Student: The target is a bacterial polymerase nucleotidyl transferase domain-containing protein, possibly just one domain of it: MTDRLTIDREALAAFCRSNGIRKLSLFGSALRDDFGPESDVDVLVEFEEGVRPSLLTLAGLEARLRPFFGGRRVDLGRPEDLHPALADRIMRSAERQYERA

The starting antibody Fv is: VH: DVQLQESGPSLVKPSQTLSLTCSVTGDSITKKTQSWIRKFPGNRLEYMGYVYYTGSIDYNPSLKSRISITRDTSKNQYYLDLNSVTTEDTATYYCANDFDGYWGQGTLVTVSA VL: DIVLTQSPATLSVTPGNSVSLSCRASQSIYGFLHWYQQKSHESPRLLIKAASTLNSGIPSRFSGSGSGTDFTLSINSVETEDFGMYFCQQDFPDPFTFGGGTKLEIK

Folding the sequences together gives this model.
Amino acid sequence: MTDRLTIDREALAAFCRSNGIRKLSLFGSALRDDFGPESDVDVLVEFEEGVRPSLLTLAGLEARLRPFFGGRRVDLGRPEDLHPALADRIMRSAERQYERA
Amino acid sequence: DVQLQESGPSLVKPSQTLSLTCSVTGDSITKKTQSWIRKFPGNRLEYMGYVYYTGSIDYNPSLKSRISITRDTSKNQYYLDLNSVTTEDTATYYCANDFDGYWGQGTLVTVSA
Amino acid sequence: DIVLTQSPATLSVTPGNSVSLSCRASQSIYGFLHWYQQKSHESPRLLIKAASTLNSGIPSRFSGSGSGTDFTLSINSVETEDFGMYFCQQDFPDPFTFGGGTKLEIK
């Protein structure tokens, strides 16, 4: 359950728009009952078509996402970075926090 | 702590191939993306290409016909070959590691007859 | 190619004063802009990544802002060690490009 995270949705949406993110979702331990106050947050992002940032940009965005999740460490991933054997399950179970209309 | 060191000739004749080596210590080149960047007289920087940690390579399209970047993971080194050089390839050549703030010292290569 | 235009080309400042350096992109690059410092006889040093994330080990007097086409590097209370060249770099599309630089010098 992600209701243990209080997320400013308007601020998150503005961040995503300013960084070419069309969809941002939570997955992993943030969705489970064992999610605790010191747990890392697994975040999945899908960028706008044609947007393919470097690893340096991803590291910068990862750091900037921490305030949205109570300052917790964020593990930022893309669908193409997921292990092929797990990708479909993760994509189906991820909880959307932002999606561009 | 990551360190990068460029090595190779400081003088190359026109029409020859410029060959440089980047030696990396303190981290494995298989874990991060590496790049070659050059600085021309007058402070203009040009991104030449980079090697993904997987071994995949993206080249600057302006150089694609004459550039080759390769690596040797057992030596933790990666290499630049620039074919058919002219005097306009005179520059300081840098290697850099995933832009984490680690660049080599740079090596000046002069292309002159 | 995306052109990054840095202004001013040269900025003279007395230590202790604050400055802002500009980088303008020829099209939107979202926040995919990085700032580097290069002092004389040194290799470039990464200051700011992804427009506003301070790199590890960089003093907090450095900050970055902006998105889209207009970006700013700010230095509060410039110190003598801060003089040198400053470059912006984008990684939105291929190829990656750099700005022409701003020289920060003592007034």

Where do they meet?

Tutor: Mainly along target S18 to G20 and the loop and helix from V51 to R64. The light chain makes most of the contacts, while heavy Y53 rests against target L55. Numbering is sequential along each chain rather than by an antibody scheme. Every structure here, and every gain, loss or tie, is a computed estimate, not a measurement.

Student: What does light D91→Y do in CDR-L3?

Tutor: The variant is predicted to bind more weakly, so the starting design remains the incumbent. D91 hydrogen-bonds to target S54, its backbone included, and to T57. Tyrosine yields no reliable pose; its ring may be too bulky for this polar spot.

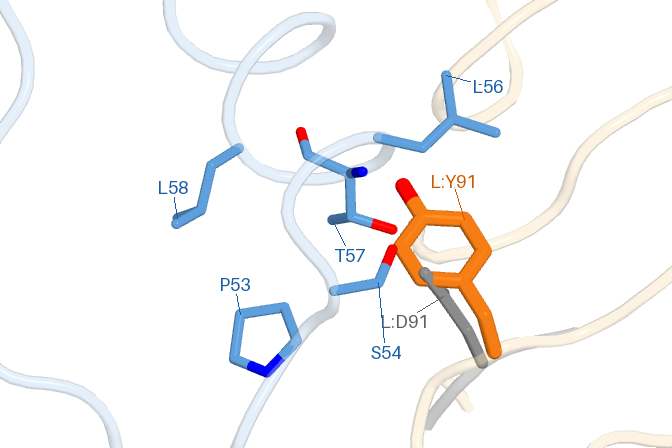
Light D91→Y near target S54 and T57, with the variant laid onto the earlier pose, the old side chain gray, the new one orange and the target blue. Each close-up shows one of several predicted models, with close polar atoms joined by dashes; only those that persist from model to model count as bonds in the text.

Student: And light T53→W in CDR-L2?

Tutor: It is expected to reduce affinity sharply and is dropped. Threonine lies against target G60 and hydrogen-bonds to its backbone. The tryptophan variant cannot be placed with confidence, perhaps because the helix is too close for so large a ring.

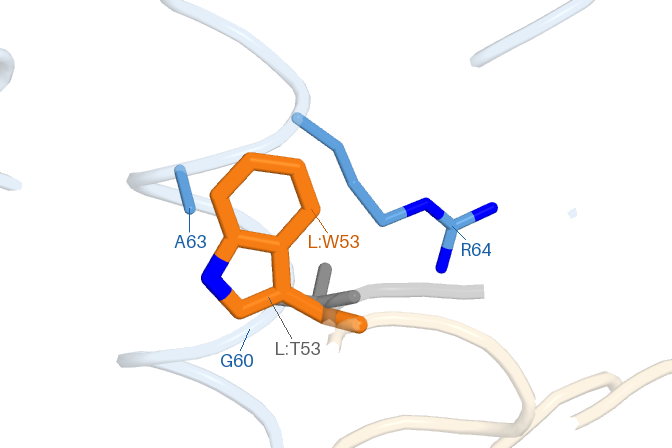
Light T53→W beside target G60, A63 and R64.

Student: What about heavy F99→Y in CDR-H3?

Tutor: This variant is predicted to bind more tightly and becomes the incumbent. Phenylalanine only grazes target L56, whereas tyrosine lies against L55 and A59 and hydrogen-bonds to E62. The added hydroxyl plausibly anchors the ring. Elsewhere, heavy D58 gains a salt bridge with target R52, while light S52 loses its bond to target R64.

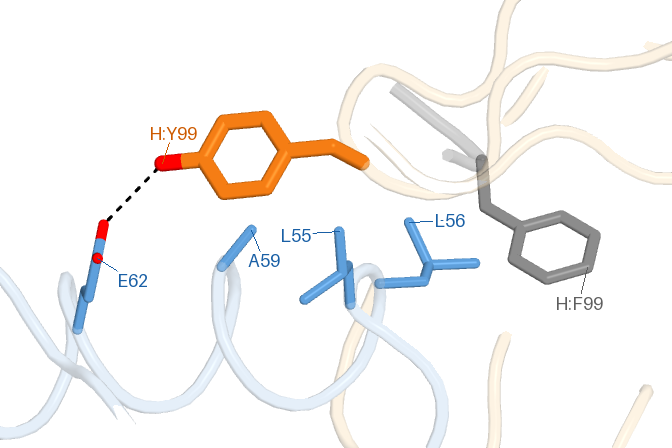
Heavy F99→Y near target L55, A59 and E62, with the old binder laid onto the new pose.

Student: How does heavy T33→S in CDR-H1 fare?

Tutor: It is expected to enhance affinity and is kept. Both residues touch target L55, but heavy D98 now contacts L55 too and hydrogen-bonds to its backbone and to target S54. Removing a methyl group may let the neighbors settle closer.

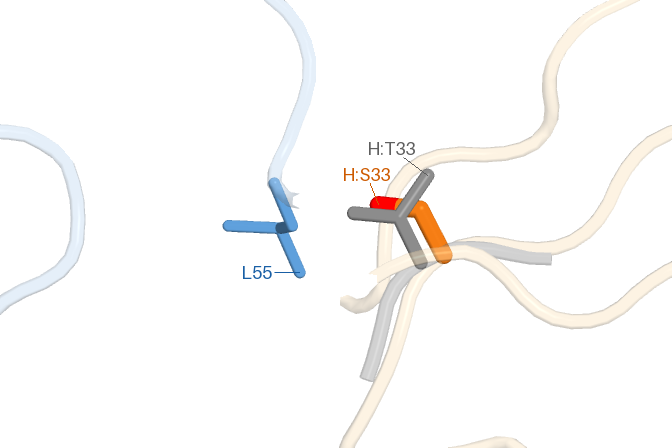
Heavy T33→S beside target L55.

Student: What happens with light Y30→N + F32→V in CDR-L1?

Tutor: Predicted binding is much weaker, so the incumbent stays. Position 30 keeps target N19 and G20 but loses S18. Position 32 gives up target N19, F47, V51 and P53, retaining only T57. Heavy-chain bonds to target R52 and E62 also vanish. Shrinking both rings probably leaves too much surface uncovered, though neither change can be blamed alone.

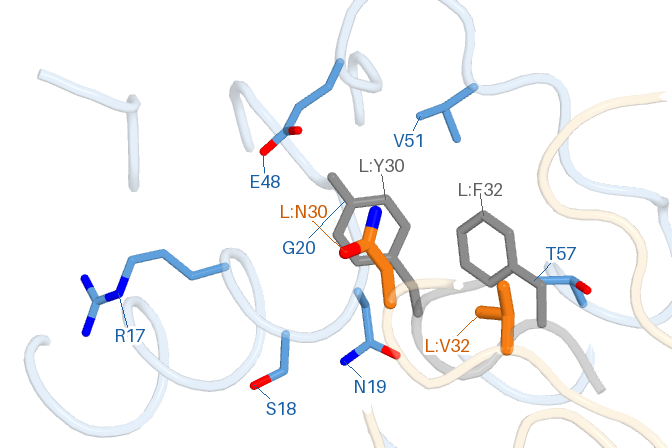
Light Y30→N + F32→V near target S18, N19, G20, V51 and T57.

Student: And heavy Y53→F in CDR-H2 + light P93→S in CDR-L3?

Tutor: The pair is predicted to bind more tightly, and both carry forward. Heavy 53 loses a hydrogen bond to target D81 but stays against it and adds contact with L55, a natural partner for a nonpolar ring. Light S93 brushes target G50, where proline has no lasting contact. Either change could be responsible.

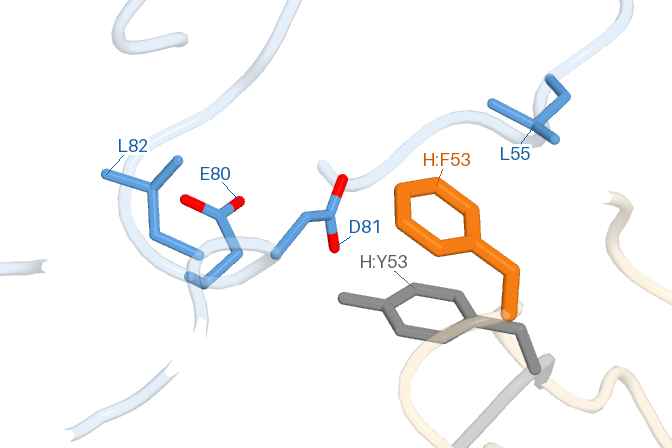
Heavy Y53→F near target L55 and D81.

Student: What of heavy Y52→N in CDR-H2 + light Y30→F?

Tutor: Predicted affinity is about the same, and the incumbent stands. Light F30 covers target S18 to G20 as tyrosine does, suggesting the hydroxyl is dispensable. Heavy N52 gives up the hydrogen bond and packing with target R52 and only skims D81, while heavy Y50 loses target S54 and L55. The contacts don't explain why this costs so little.

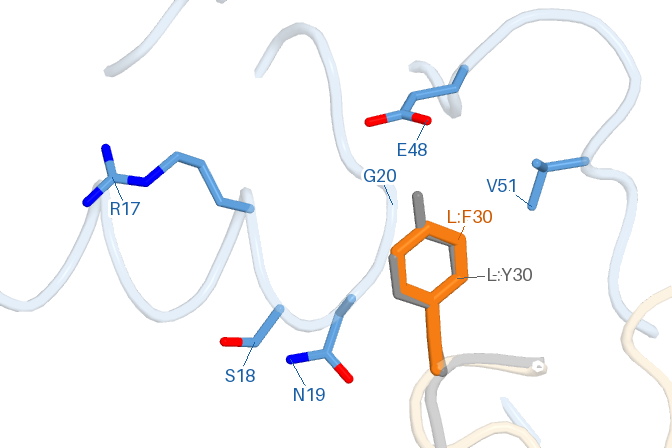
Light Y30→F beside target S18, N19 and G20.

Student: How about light D91→E + S93→P?

Tutor: Together they are expected to reduce affinity greatly, and neither is kept. Glutamate still hydrogen-bonds to target S54 and T57, but loses the S54 backbone bond and the close fit against P53 and S54. Proline loses the faint touch on target G50, and heavy Y99 lets go of target E62. The longer acid may fit poorly, but the restored proline could contribute.

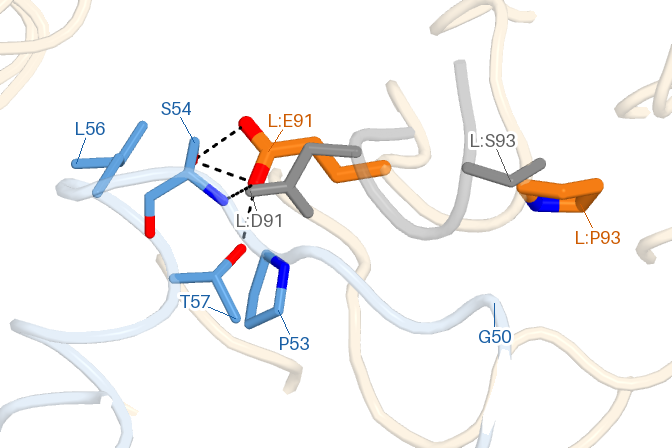
Light D91→E + S93→P near target G50, P53, S54 and T57.

Student: What comes of light F32→L + F92→R?

Tutor: This variant is predicted to bind more tightly and takes over as incumbent. Leucine only grazes most of the surface that F32 covers. Arginine at CDR-L3 position 92 keeps the contact with target V51 and adds a backbone-to-backbone hydrogen bond with R52. Light G31 gains a similar bond with target S18, and light A50 reaches target L61. The pair may let the loops sit closer, trading ring contact for backbone pairing.

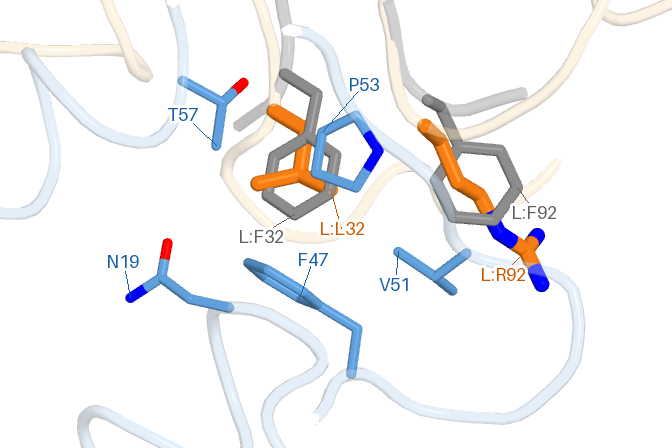
Light F32→L + F92→R near target N19, V51, P53 and T57.

Student: And heavy Y99→R?

Tutor: It is expected to leave affinity essentially unchanged, so tyrosine stays. Arginine also lies along target L55 and A59, and replaces the hydrogen bond to E62 with a salt bridge. Reaching E62 with a polar tip seems to matter more than charge.

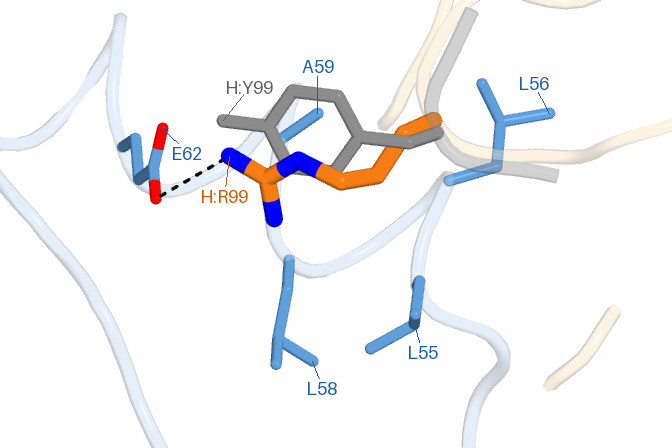
Heavy Y99→R near target L55, A59 and E62.

Student: What does heavy S56→W in CDR-H2 + light D91→N do?

Tutor: It is predicted to bind more weakly and is set aside. Heavy S56 hydrogen-bonds to target R52; tryptophan hardly reaches it, and heavy Y52 loses its hold there too. Asparagine preserves the hydrogen bonds of light D91, though it loses charge and some contact with target S54. Disruption around R52 or the missing charge could account for the drop.

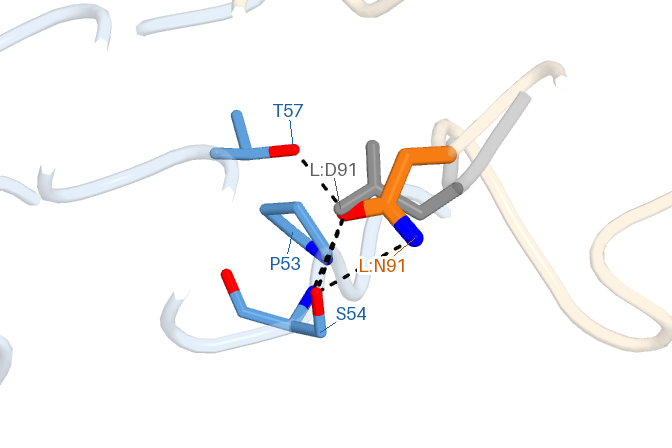
Light D91→N beside target P53, S54 and T57.

Student: What about heavy Y52→N + light F96→V?

Tutor: That variant is predicted to bind far more weakly, leaving the incumbent in place. Heavy 52 loses target R52, and light 96, in CDR-L3, loses target P53 and S54. Heavy Y50 and D98 also shed contacts, although light S93 gains a bond to the target G50 backbone. Since Y52→N is tolerated in the earlier pair, suspicion falls on losing the F96 ring, or both rings together.

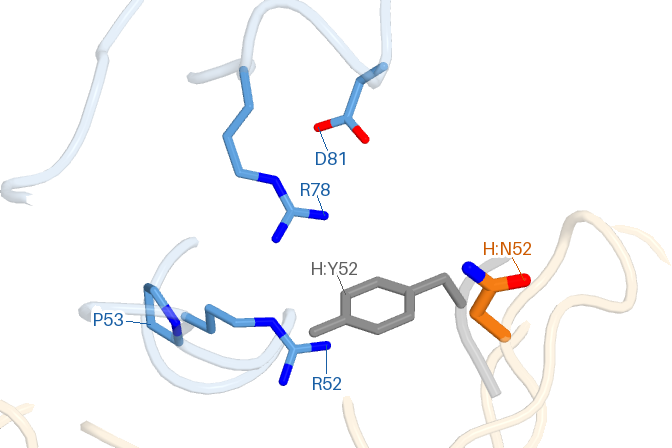
Heavy Y52→N near target R52, P53 and D81.

Student: And light D94→N in CDR-L3?

Tutor: Predicted binding hardly moves, so the change is not adopted. Neither residue makes lasting contact with the target, which probably explains why the charge matters little.

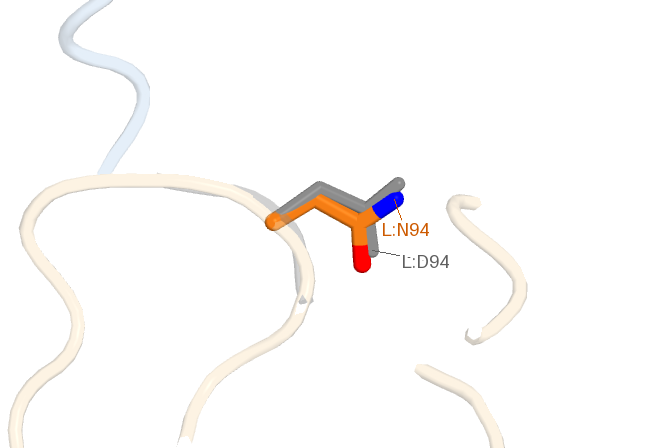
Light D94→N, with no target residue close enough to be drawn.

Student: How does light K49→S + R92→M fare?

Tutor: Affinity is expected to stay about level, and the incumbent holds. At framework position 49, serine keeps target L56 but loses A59 and G60. Methionine retains both the contact with target V51 and the backbone bond to R52, so that bond evidently does not require arginine.

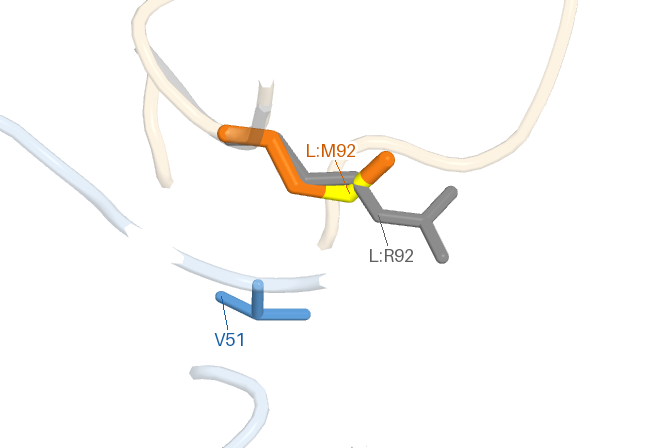
Light R92→M beside target V51.

Student: And heavy F53→R + light T53→V?

Tutor: The pair is expected to enhance affinity and becomes the incumbent. Heavy R53 touches target L55 and D81, as phenylalanine does. Its charge may suit the aspartate, though no salt bridge appears. Light V53 loses the bond to the target G60 backbone but lies against G60, A63 and now R64, so compact nonpolar contact may suffice. A few contacts disappear elsewhere, including a light S52 bond to target R64 that had returned. The credit cannot be divided.

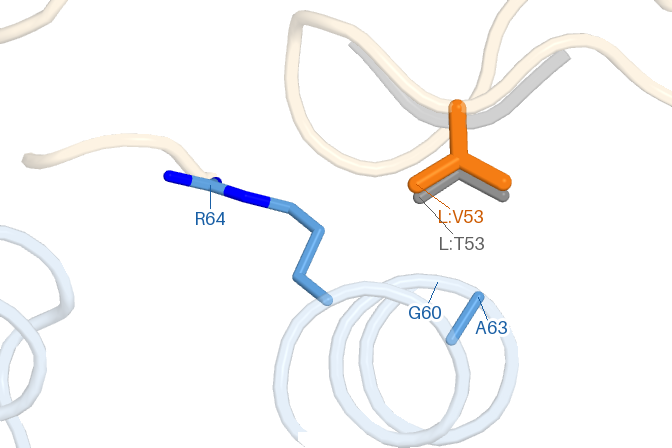
Light T53→V beside target G60, A63 and R64.

Student: Which design is best overall?

Tutor: This incumbent, which is predicted to bind far more tightly than the start and has a confidently modelled interface. It carries heavy T33→S + Y53→R + F99→Y and light F32→L + T53→V + F92→R + P93→S: VH: DVQLQESGPSLVKPSQTLSLTCSVTGDSITKKSQSWIRKFPGNRLEYMGYVYRTGSIDYNPSLKSRISITRDTSKNQYYLDLNSVTTEDTATYYCANDYDGYWGQGTLVTVSA VL: DIVLTQSPATLSVTPGNSVSLSCRASQSIYGLLHWYQQKSHESPRLLIKAASVLNSGIPSRFSGSGSGTDFTLSINSVETEDFGMYFCQQDRSDPFTFGGGTKLEIK

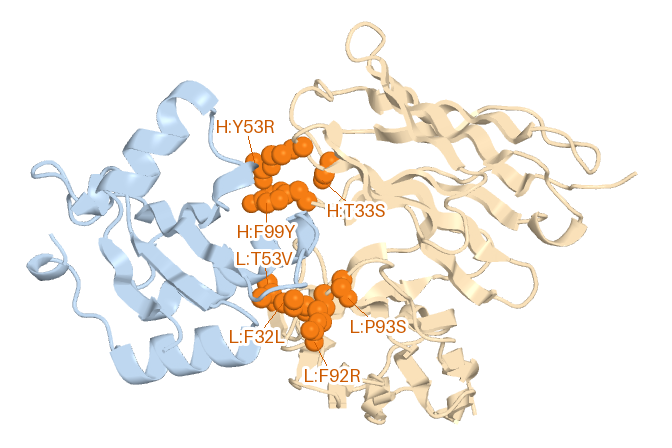
The final complex, with the target pale blue, the binder pale orange and side chains that differ from the start as orange spheres.

Student: So what does this target want from a binder?

Tutor: The predictions favor a close fit around target R52 to T57. That means a short acid at light 91 for S54 and T57, probably a ring at light 96 against P53 and S54, and polar heavy S56 and D58 for R52. Around target L55, they favor small serine at heavy 33, and tyrosine or arginine at heavy 99 to reach on to E62.

Toward the edges, they favor a ring at light 30 over target S18 to G20, a compact residue at light 53 against the helix, and arginine or methionine at light 92, where the backbone pairs with target R52. Some of these preferences rest on paired changes and are less certain. The predictions argue against bulky rings at light 91 or 53, and against shrinking light 30 and 32 together, or heavy 52 and light 96 together.